# Mutating an antibody Fv against a Macrococcus glutaredoxin family protein

The target is a glutaredoxin family protein from Macrococcus: MKELTLLVGNQCGLCNDAKIQIALAQEDADFAVHEININSDAALEEQYFMSIPVLLHNDVVIQEGHIDFVTILEYLSEN

The starting heavy chain (HC) and light chain (LC), each numbered sequentially: VH: QVQLVQSGAEVKKPGASVKVSCKASGYTFAKYYLHWVRQAPGQGLEWMGYILAKYDIIKYNEKFRGKATMTSDTSASTAYMELSSLRSDDTAVYYCARVLFRSFALAYWGQGTTVTVSS VL: DIVMTQSPSTLSASVGDRVTITCKASQDIRSYLAWYQQKPGKAPKLLISDADSLESGVPSRFSGSGSGTEFTLTISSLQPDDFATYFCQQYYSNPYTFGQGTKLEIK

Predicted starting complex, target first:
């Protein structure tokens, strides 16, 4: 089972939509998501504060900002 | 192909209510946000909100909270918007629209439903 | 709410002209901006998504650019079919607000 990482933050208007899209993708594919709040890590915050939410797999960015379940499923079918 | 077909034009008196329908085809209705947008005569476009039927998620533009009620019937692949306590300034064309994949831009639009509120 | 301000509000131009319409956001919206064309009595038609991605079936004379707070729609050589009203819309933050529109008229 693949494990993806979702980077979020304390002030993140798009993060709830990202979680909804991940739930939609999980209806059709078997994967887990580990959530990390970037505000707890200065390096992550510096790297990603303008990009959150960010969905990653093994350091590869799948999507950022507006995350959609179709792109997630396409990534998983190819990788 | 994605299609959104809306109910016909409505003429109402002030104080009445109206329920506009938007029947979707060509995609899995419950899995995509469906938006409502209005346009008063000679005016610009105003975003009213969206519904995601799968999880009963509804988000309103605060301007229309209490005026508009969005619902859906997943078995009929149909979204509804009810407008209550109609006033003359509710006269507008009301559109339903669905987002594009990989972008939340509104790629698919219904033909619009004209609601006219007059004495 | 993010305010989207278009300029000009009305633009008069001739067939063959290069025209540019701008849209300014009241705060950084990254590239989460769409451009729509609307003709009288018709629903809006999506032209450009994500600031610069041309939609399938849209003529290549249309292009979009910009990021952050300032965006442009350019028509490189105006055709008779292009006389319409143009709207930008941000979808970075709810409510997903539209610009007030730019009416493109025959000179």

All structures and binding outcomes here are computed predictions, and none is a measurement.

## Mutant 1

Q: Do HC K to V at position 31, HC Y to T at position 32 and LC R to W at position 30 hurt or help predicted binding?

A: They hurt greatly, so the starting design remains the baseline. There, HC K31 forms a salt bridge with target D28, HC Y32 rests against target F69, and LC R30 hydrogen-bonds to the target backbone at M50 and I52. The mutant has no reliable pose. Losing the charges and the HC ring could each contribute.

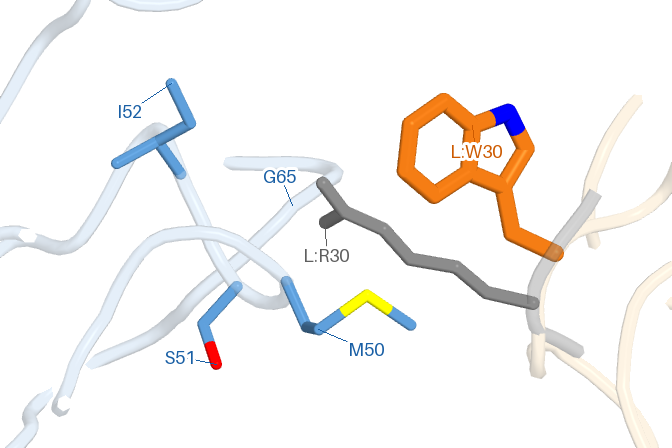
LC R to W at position 30, with the old side chain gray, the new one orange and target M50, S51, I52 and G65 blue. In every panel, a dashed line is a polar contact in that particular model; some don't hold up in repeat predictions, and the text doesn't count them.

## Mutant 2

Q: Would HC K to L at position 31, LC R to L at position 30 and LC Y to S at position 32 disrupt binding?

A: Yes, predicted binding is severely disrupted, and the baseline stays. No dependable structure emerges, but leucine can supply neither lysine's salt bridge nor arginine's hydrogen bonds. Serine also removes the LC ring lying against target L14 and H66.

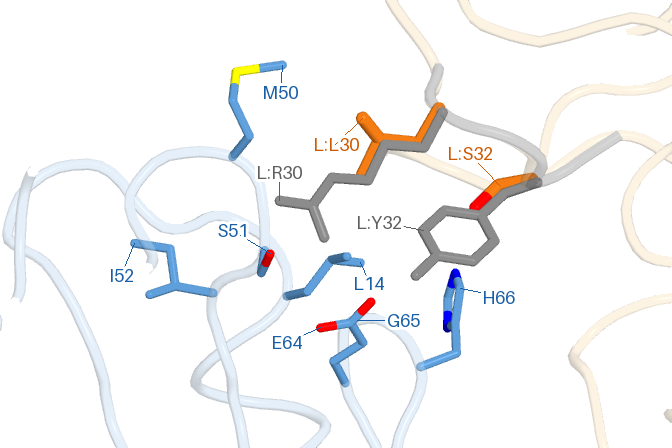
LC R to L at position 30 and Y to S at position 32, overlaid on the baseline pose near target L14, M50, I52 and H66.

## Mutant 3

Q: Would HC K to M at position 31, HC K to R at position 54 and LC Y to T at position 91 tighten or loosen the modelled grip?

A: Loosen it, so none is kept. Arginine preserves the charge that HC K54 offers target E27, whereas methionine cannot pair with target D28 and threonine lacks the ring that meets target H66. These two losses are plausible causes, though the new pose is uncertain.

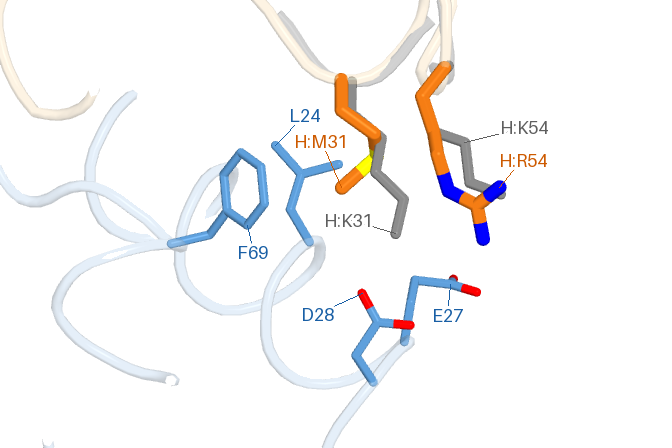
HC K to M at position 31 and K to R at position 54, overlaid on the baseline pose near target L24, E27, D28 and F69.

## Mutant 4

Q: Can HC Y to R at position 33 and LC D to Y at position 28 be regarded as beneficial?

A: No, they are predicted to be very detrimental, and both are dropped. HC Y33 hydrogen-bonds to target D17, while LC D28 only grazes target M50. Arginine might seem a good partner for aspartate, and without a trustworthy pose the contacts leave this loss unexplained.

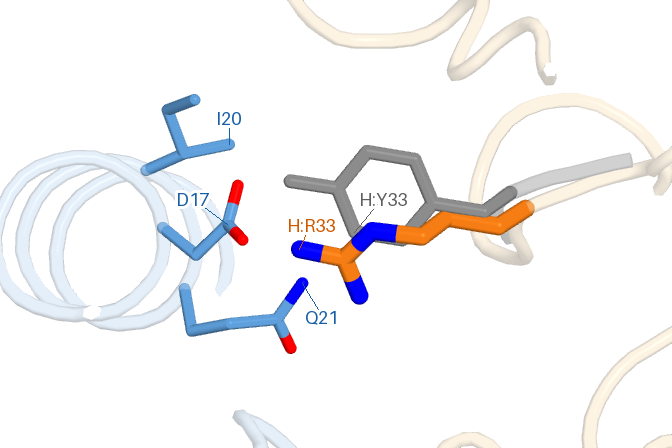
HC Y to R at position 33, overlaid on the baseline pose near target D17, I20 and Q21.

## Mutant 5

Q: With HC F to M at position 104 and LC Y to K at position 91, is binding tightened or loosened?

A: Loosened, by the look of the prediction, so the baseline holds. Both original rings lean on target H66. Flexible chains may cradle that histidine less well, although the mutant cannot be placed with confidence.

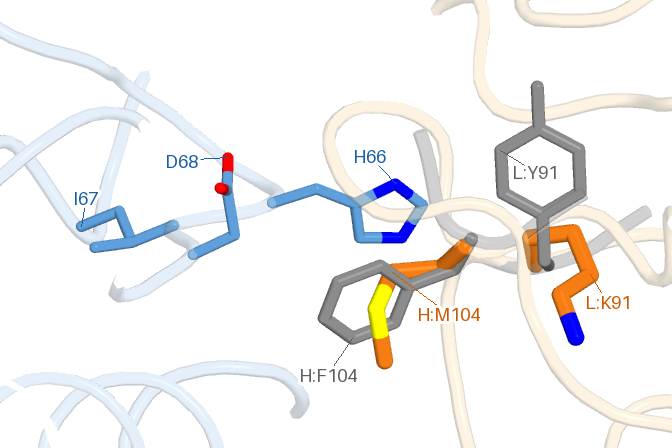
LC Y to K at position 91 and HC F to M at position 104, beside target H66, I67 and D68.

## Mutant 6

Q: Do HC K to M at position 31 and HC L to V at position 52 hurt or help predicted binding?

A: They hurt badly, and neither is kept. HC L52 only brushes target I20, whereas HC K31 lies along target L24 and F69 and pairs with target D28. The lost charge is the likelier culprit, but the pose is unresolved and valine may share the blame.

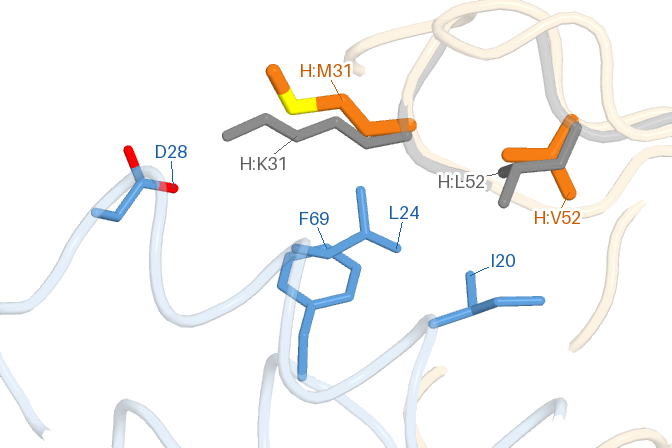
HC K to M at position 31 and L to V at position 52, overlaid on the baseline pose near target I20, L24, D28 and F69.

## Mutant 7

Q: Would HC Y to F at position 55 and LC Y to F at position 32 disrupt binding?

A: No, they enhance predicted binding, and this becomes the baseline. HC F55 gives up a hydrogen bond to the backbone of target A23 but still covers target I20, A23 and L24. LC F32 keeps target L14 and H66 and adds G65. These largely nonpolar patches may prefer a ring without a hydroxyl, though either mutation could account for the gain.

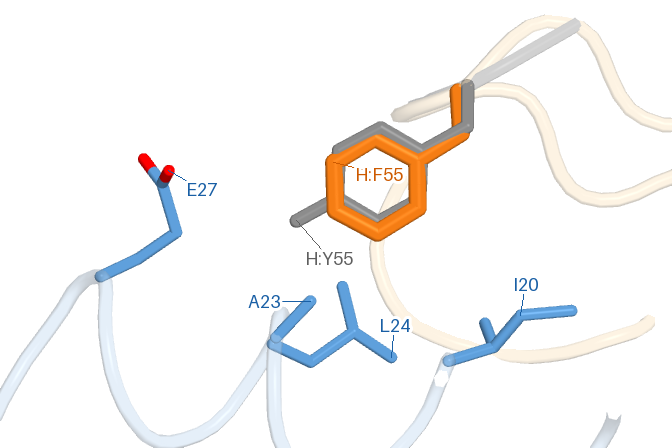
HC Y to F at position 55, beside target I20, A23, L24 and E27.

## Mutant 8

Q: Would HC Y to L at position 50, LC F to T at position 32 and LC Y to D at position 91 tighten or loosen the modelled grip?

A: Tighten it, and all three join the baseline. LC D91 hydrogen-bonds to target H66, replacing the tyrosine's packing and backbone bond, and a carboxylate plausibly suits histidine. LC T32 keeps target L14 and H66 but loses G65, while HC L50 gives up a faint contact with target D17. Elsewhere, HC F104 reaches target Q21, and LC Y92 gains packing and a hydrogen bond at the backbone of target G13. The credit cannot be divided.

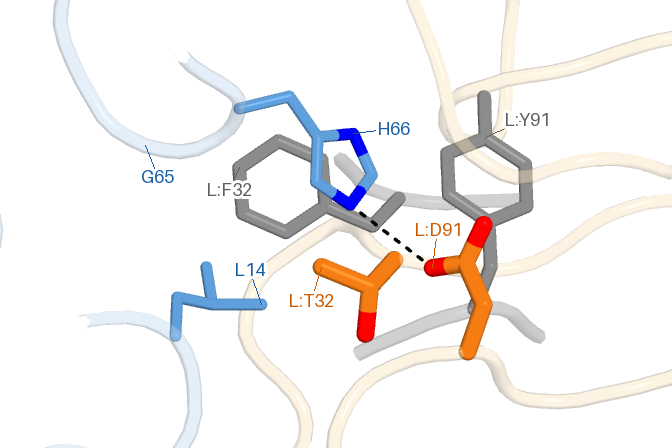
LC F to T at position 32 and Y to D at position 91, beside target L14, G65 and H66.

## Mutant 9

Q: Can HC S to L at position 103 and LC Y to T at position 92 be regarded as beneficial?

A: No, they are computed to be strongly detrimental, and the baseline stands. No clear pose results. Threonine is probably too short to replace LC Y92 against target G13 and L14, and leucine may crowd target H66, which HC S103 only skims.

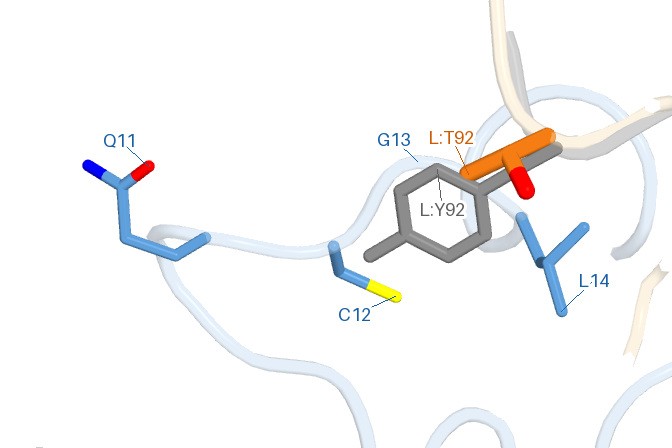
LC Y to T at position 92, overlaid on the baseline pose near target Q11, C12, G13 and L14.

## Mutant 10

Q: With HC K to D at position 31, HC R to K at position 102 and LC T to Y at position 32, is binding tightened or loosened?

A: Greatly loosened in the model, so none is kept. Aspartate puts a negative charge where lysine pairs with target D28, suggesting repulsion. HC R102 has only marginal contacts in this baseline, and LC T32 meets target L14 and H66. With no reliable pose, the effect of replacing those two is unclear.

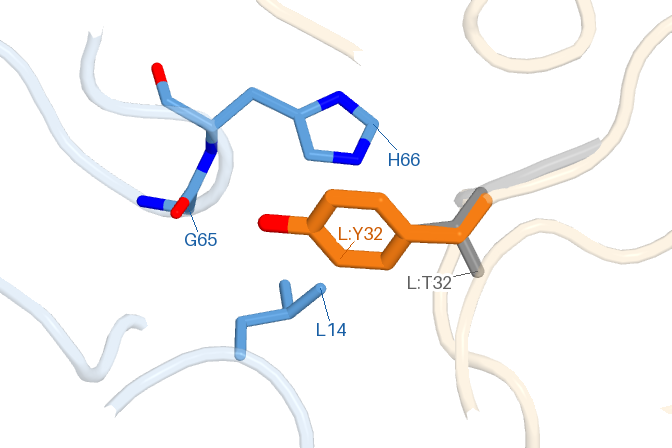
LC T to Y at position 32, overlaid on the baseline pose near target L14, G65 and H66.

## Mutant 11

Q: Do HC S to R at position 103 and LC R to W at position 30 hurt or help predicted binding?

A: They hurt severely, leaving the baseline unchanged. LC R30 hydrogen-bonds to the target backbone at M50, S51 and I52, an arrangement tryptophan is unlikely to reproduce. Arginine at HC position 103 may also be too bulky beside target H66, though the mutant's placement is uncertain.

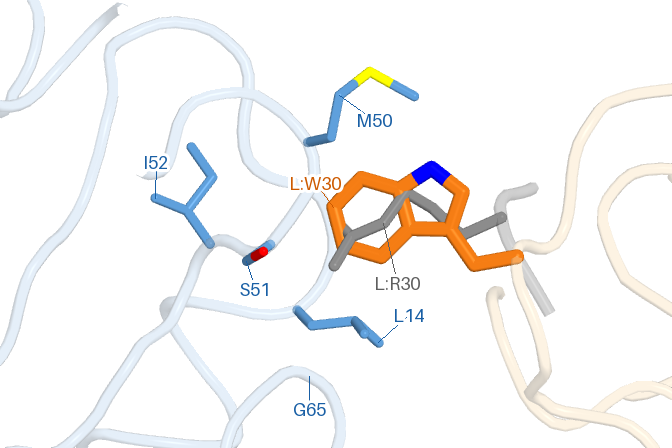
LC R to W at position 30, beside target M50, S51 and I52.

## Mutant 12

Q: Would HC L to T at position 52 and HC F to H at position 104 disrupt binding?

A: Yes, predicted binding is heavily disrupted, and both are discarded. HC F104 sits against target D17, Q21 and H66, while HC L52 grazes target I20 and L24. Smaller, more polar replacements may fill these spaces poorly, but there is no dependable structure to confirm it.

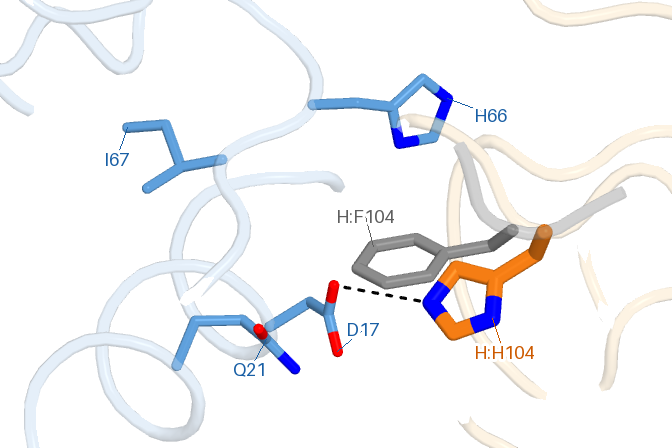
HC F to H at position 104, beside target D17, Q21, H66 and I67.

## Mutant 13

Q: Would LC R to Y at position 30 and LC T to Y at position 32 tighten or loosen the modelled grip?

A: Loosen it, so the baseline stays. LC Y30 merely brushes target M50, and losing arginine's hydrogen bonds to that loop probably outweighs the contact LC Y32 adds with target G65. HC F104 also loses target Q21, and LC D91 now bonds to target H66 through backbone.

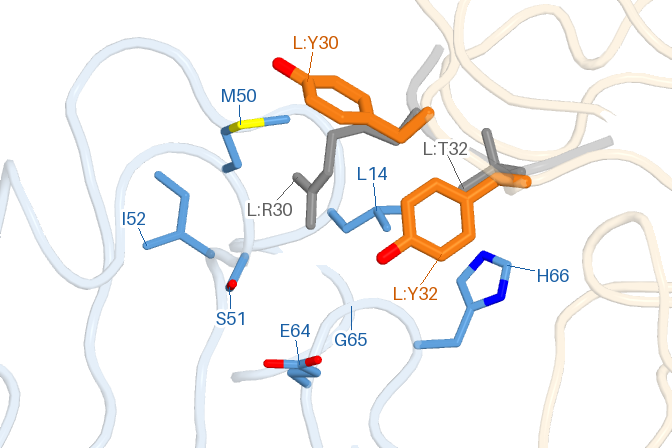
LC R to Y at position 30 and T to Y at position 32, beside target L14, M50, S51, I52, G65 and H66.

## Mutant 14

Q: Can HC K to S at position 31 and LC R to D at position 30 be regarded as beneficial?

A: No, they are predicted to be highly detrimental, and neither is kept. The pose is unresolved, but serine cannot form a salt bridge with target D28, and aspartate cannot donate hydrogen bonds to backbone carbonyls in the target's M50 loop. Both anchors are presumably lost.

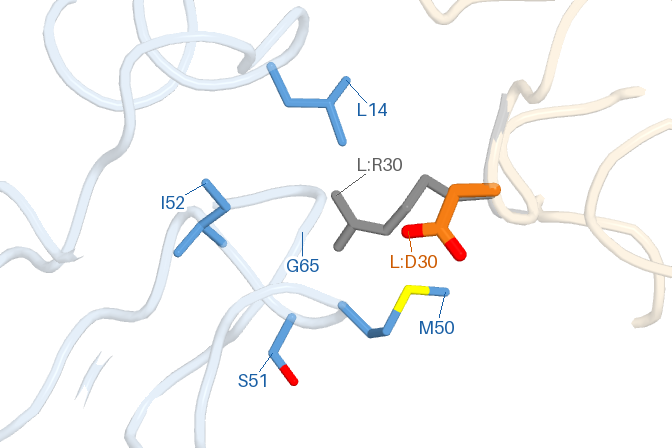
LC R to D at position 30, overlaid on the baseline pose near target M50, S51 and I52.

## Mutant 15

Q: With HC F to T at position 101 and LC T to F at position 32, is binding tightened or loosened?

A: Tightened, by the look of the prediction, and both enter the baseline. HC T101 still meets target V70, its neighbour HC R102 settles against target D68, and LC F32 regains target G65. Meanwhile, LC Y92 loses target G13, and the bond from LC D91 to target H66 shifts to backbone. The ring may fill its site better, or the smaller threonine may make room for HC R102.

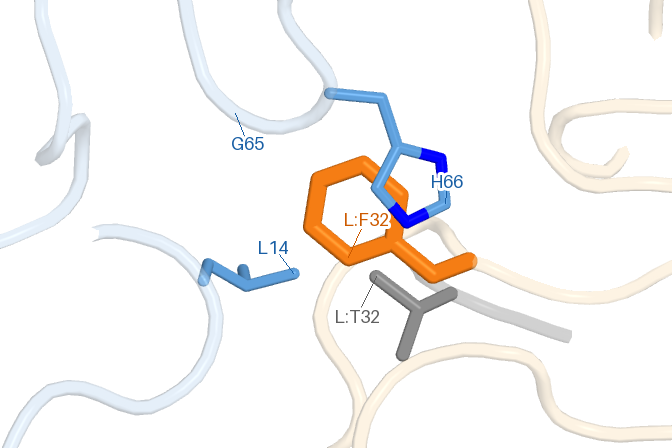
LC T to F at position 32, beside target L14, G65 and H66.

## Mutant 16

Q: Do HC T to F at position 101 and LC Y to S at position 96 hurt or help predicted binding?

A: They hurt, and the baseline holds. HC F101 contacts target V70 just as threonine does, and LC S96 loses a faint contact with target D17. The cost may be indirect, since HC R102 no longer rests on target D68 and HC K59 loses its salt bridge with target D17.

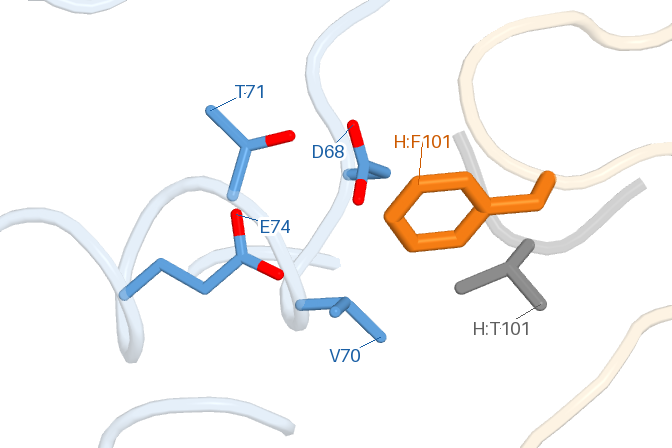
HC T to F at position 101, beside target D68, V70, T71 and E74.

## What the predictions favor

Mutant 15 is the best design, with a confidently modelled interface and far better predicted binding than the start. It differs from the start by HC L50, F55 and T101 and LC F32 and D91.

Its sequence: VH: QVQLVQSGAEVKKPGASVKVSCKASGYTFAKYYLHWVRQAPGQGLEWMGLILAKFDIIKYNEKFRGKATMTSDTSASTAYMELSSLRSDDTAVYYCARVLTRSFALAYWGQGTTVTVSS VL: DIVMTQSPSTLSASVGDRVTITCKASQDIRSFLAWYQQKPGKAPKLLISDADSLESGVPSRFSGSGSGTEFTLTISSLQPDDFATYFCQQDYSNPYTFGQGTKLEIK

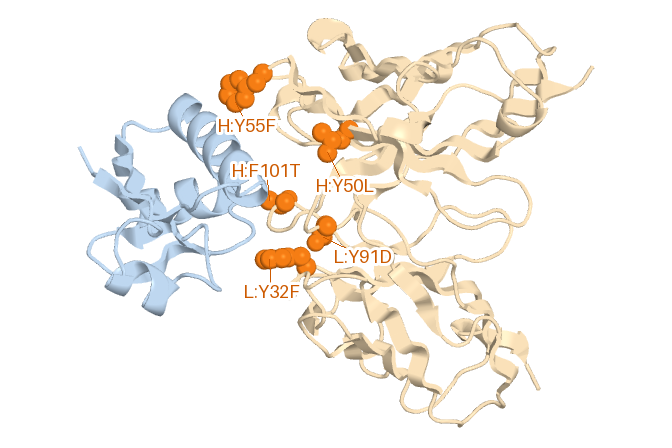
The final complex, with the target pale blue, the binder pale orange and side chains that differ from the start as orange spheres.

Because no mutation is tested alone, preferences at single positions are inferences. The predictions favor positive side chains facing the target's acidic helices: HC K31 at target D28, HC K54 at target E27, HC K59 at target D17 and HC R102 at target E74. They also favor hydrogen-bond donors, with HC Y33 at target D17 and LC R30 along the target backbone from M50 to I52.

Rings supply much of the modelled packing. HC F55 covers target I20, A23 and L24, HC Y32 meets target F69, HC F104 and LC F32 flank target H66, and LC Y92 lies against target L14. Smaller residues appear to suit two sites, with LC D91 beside target H66 and HC T101 beside target V70.

Above all, the predictions argue against replacing HC K31 or LC R30, since every mutant that does so fares worse. On thinner evidence, they also disfavor replacing HC Y32, HC Y33, HC F104 or LC Y92.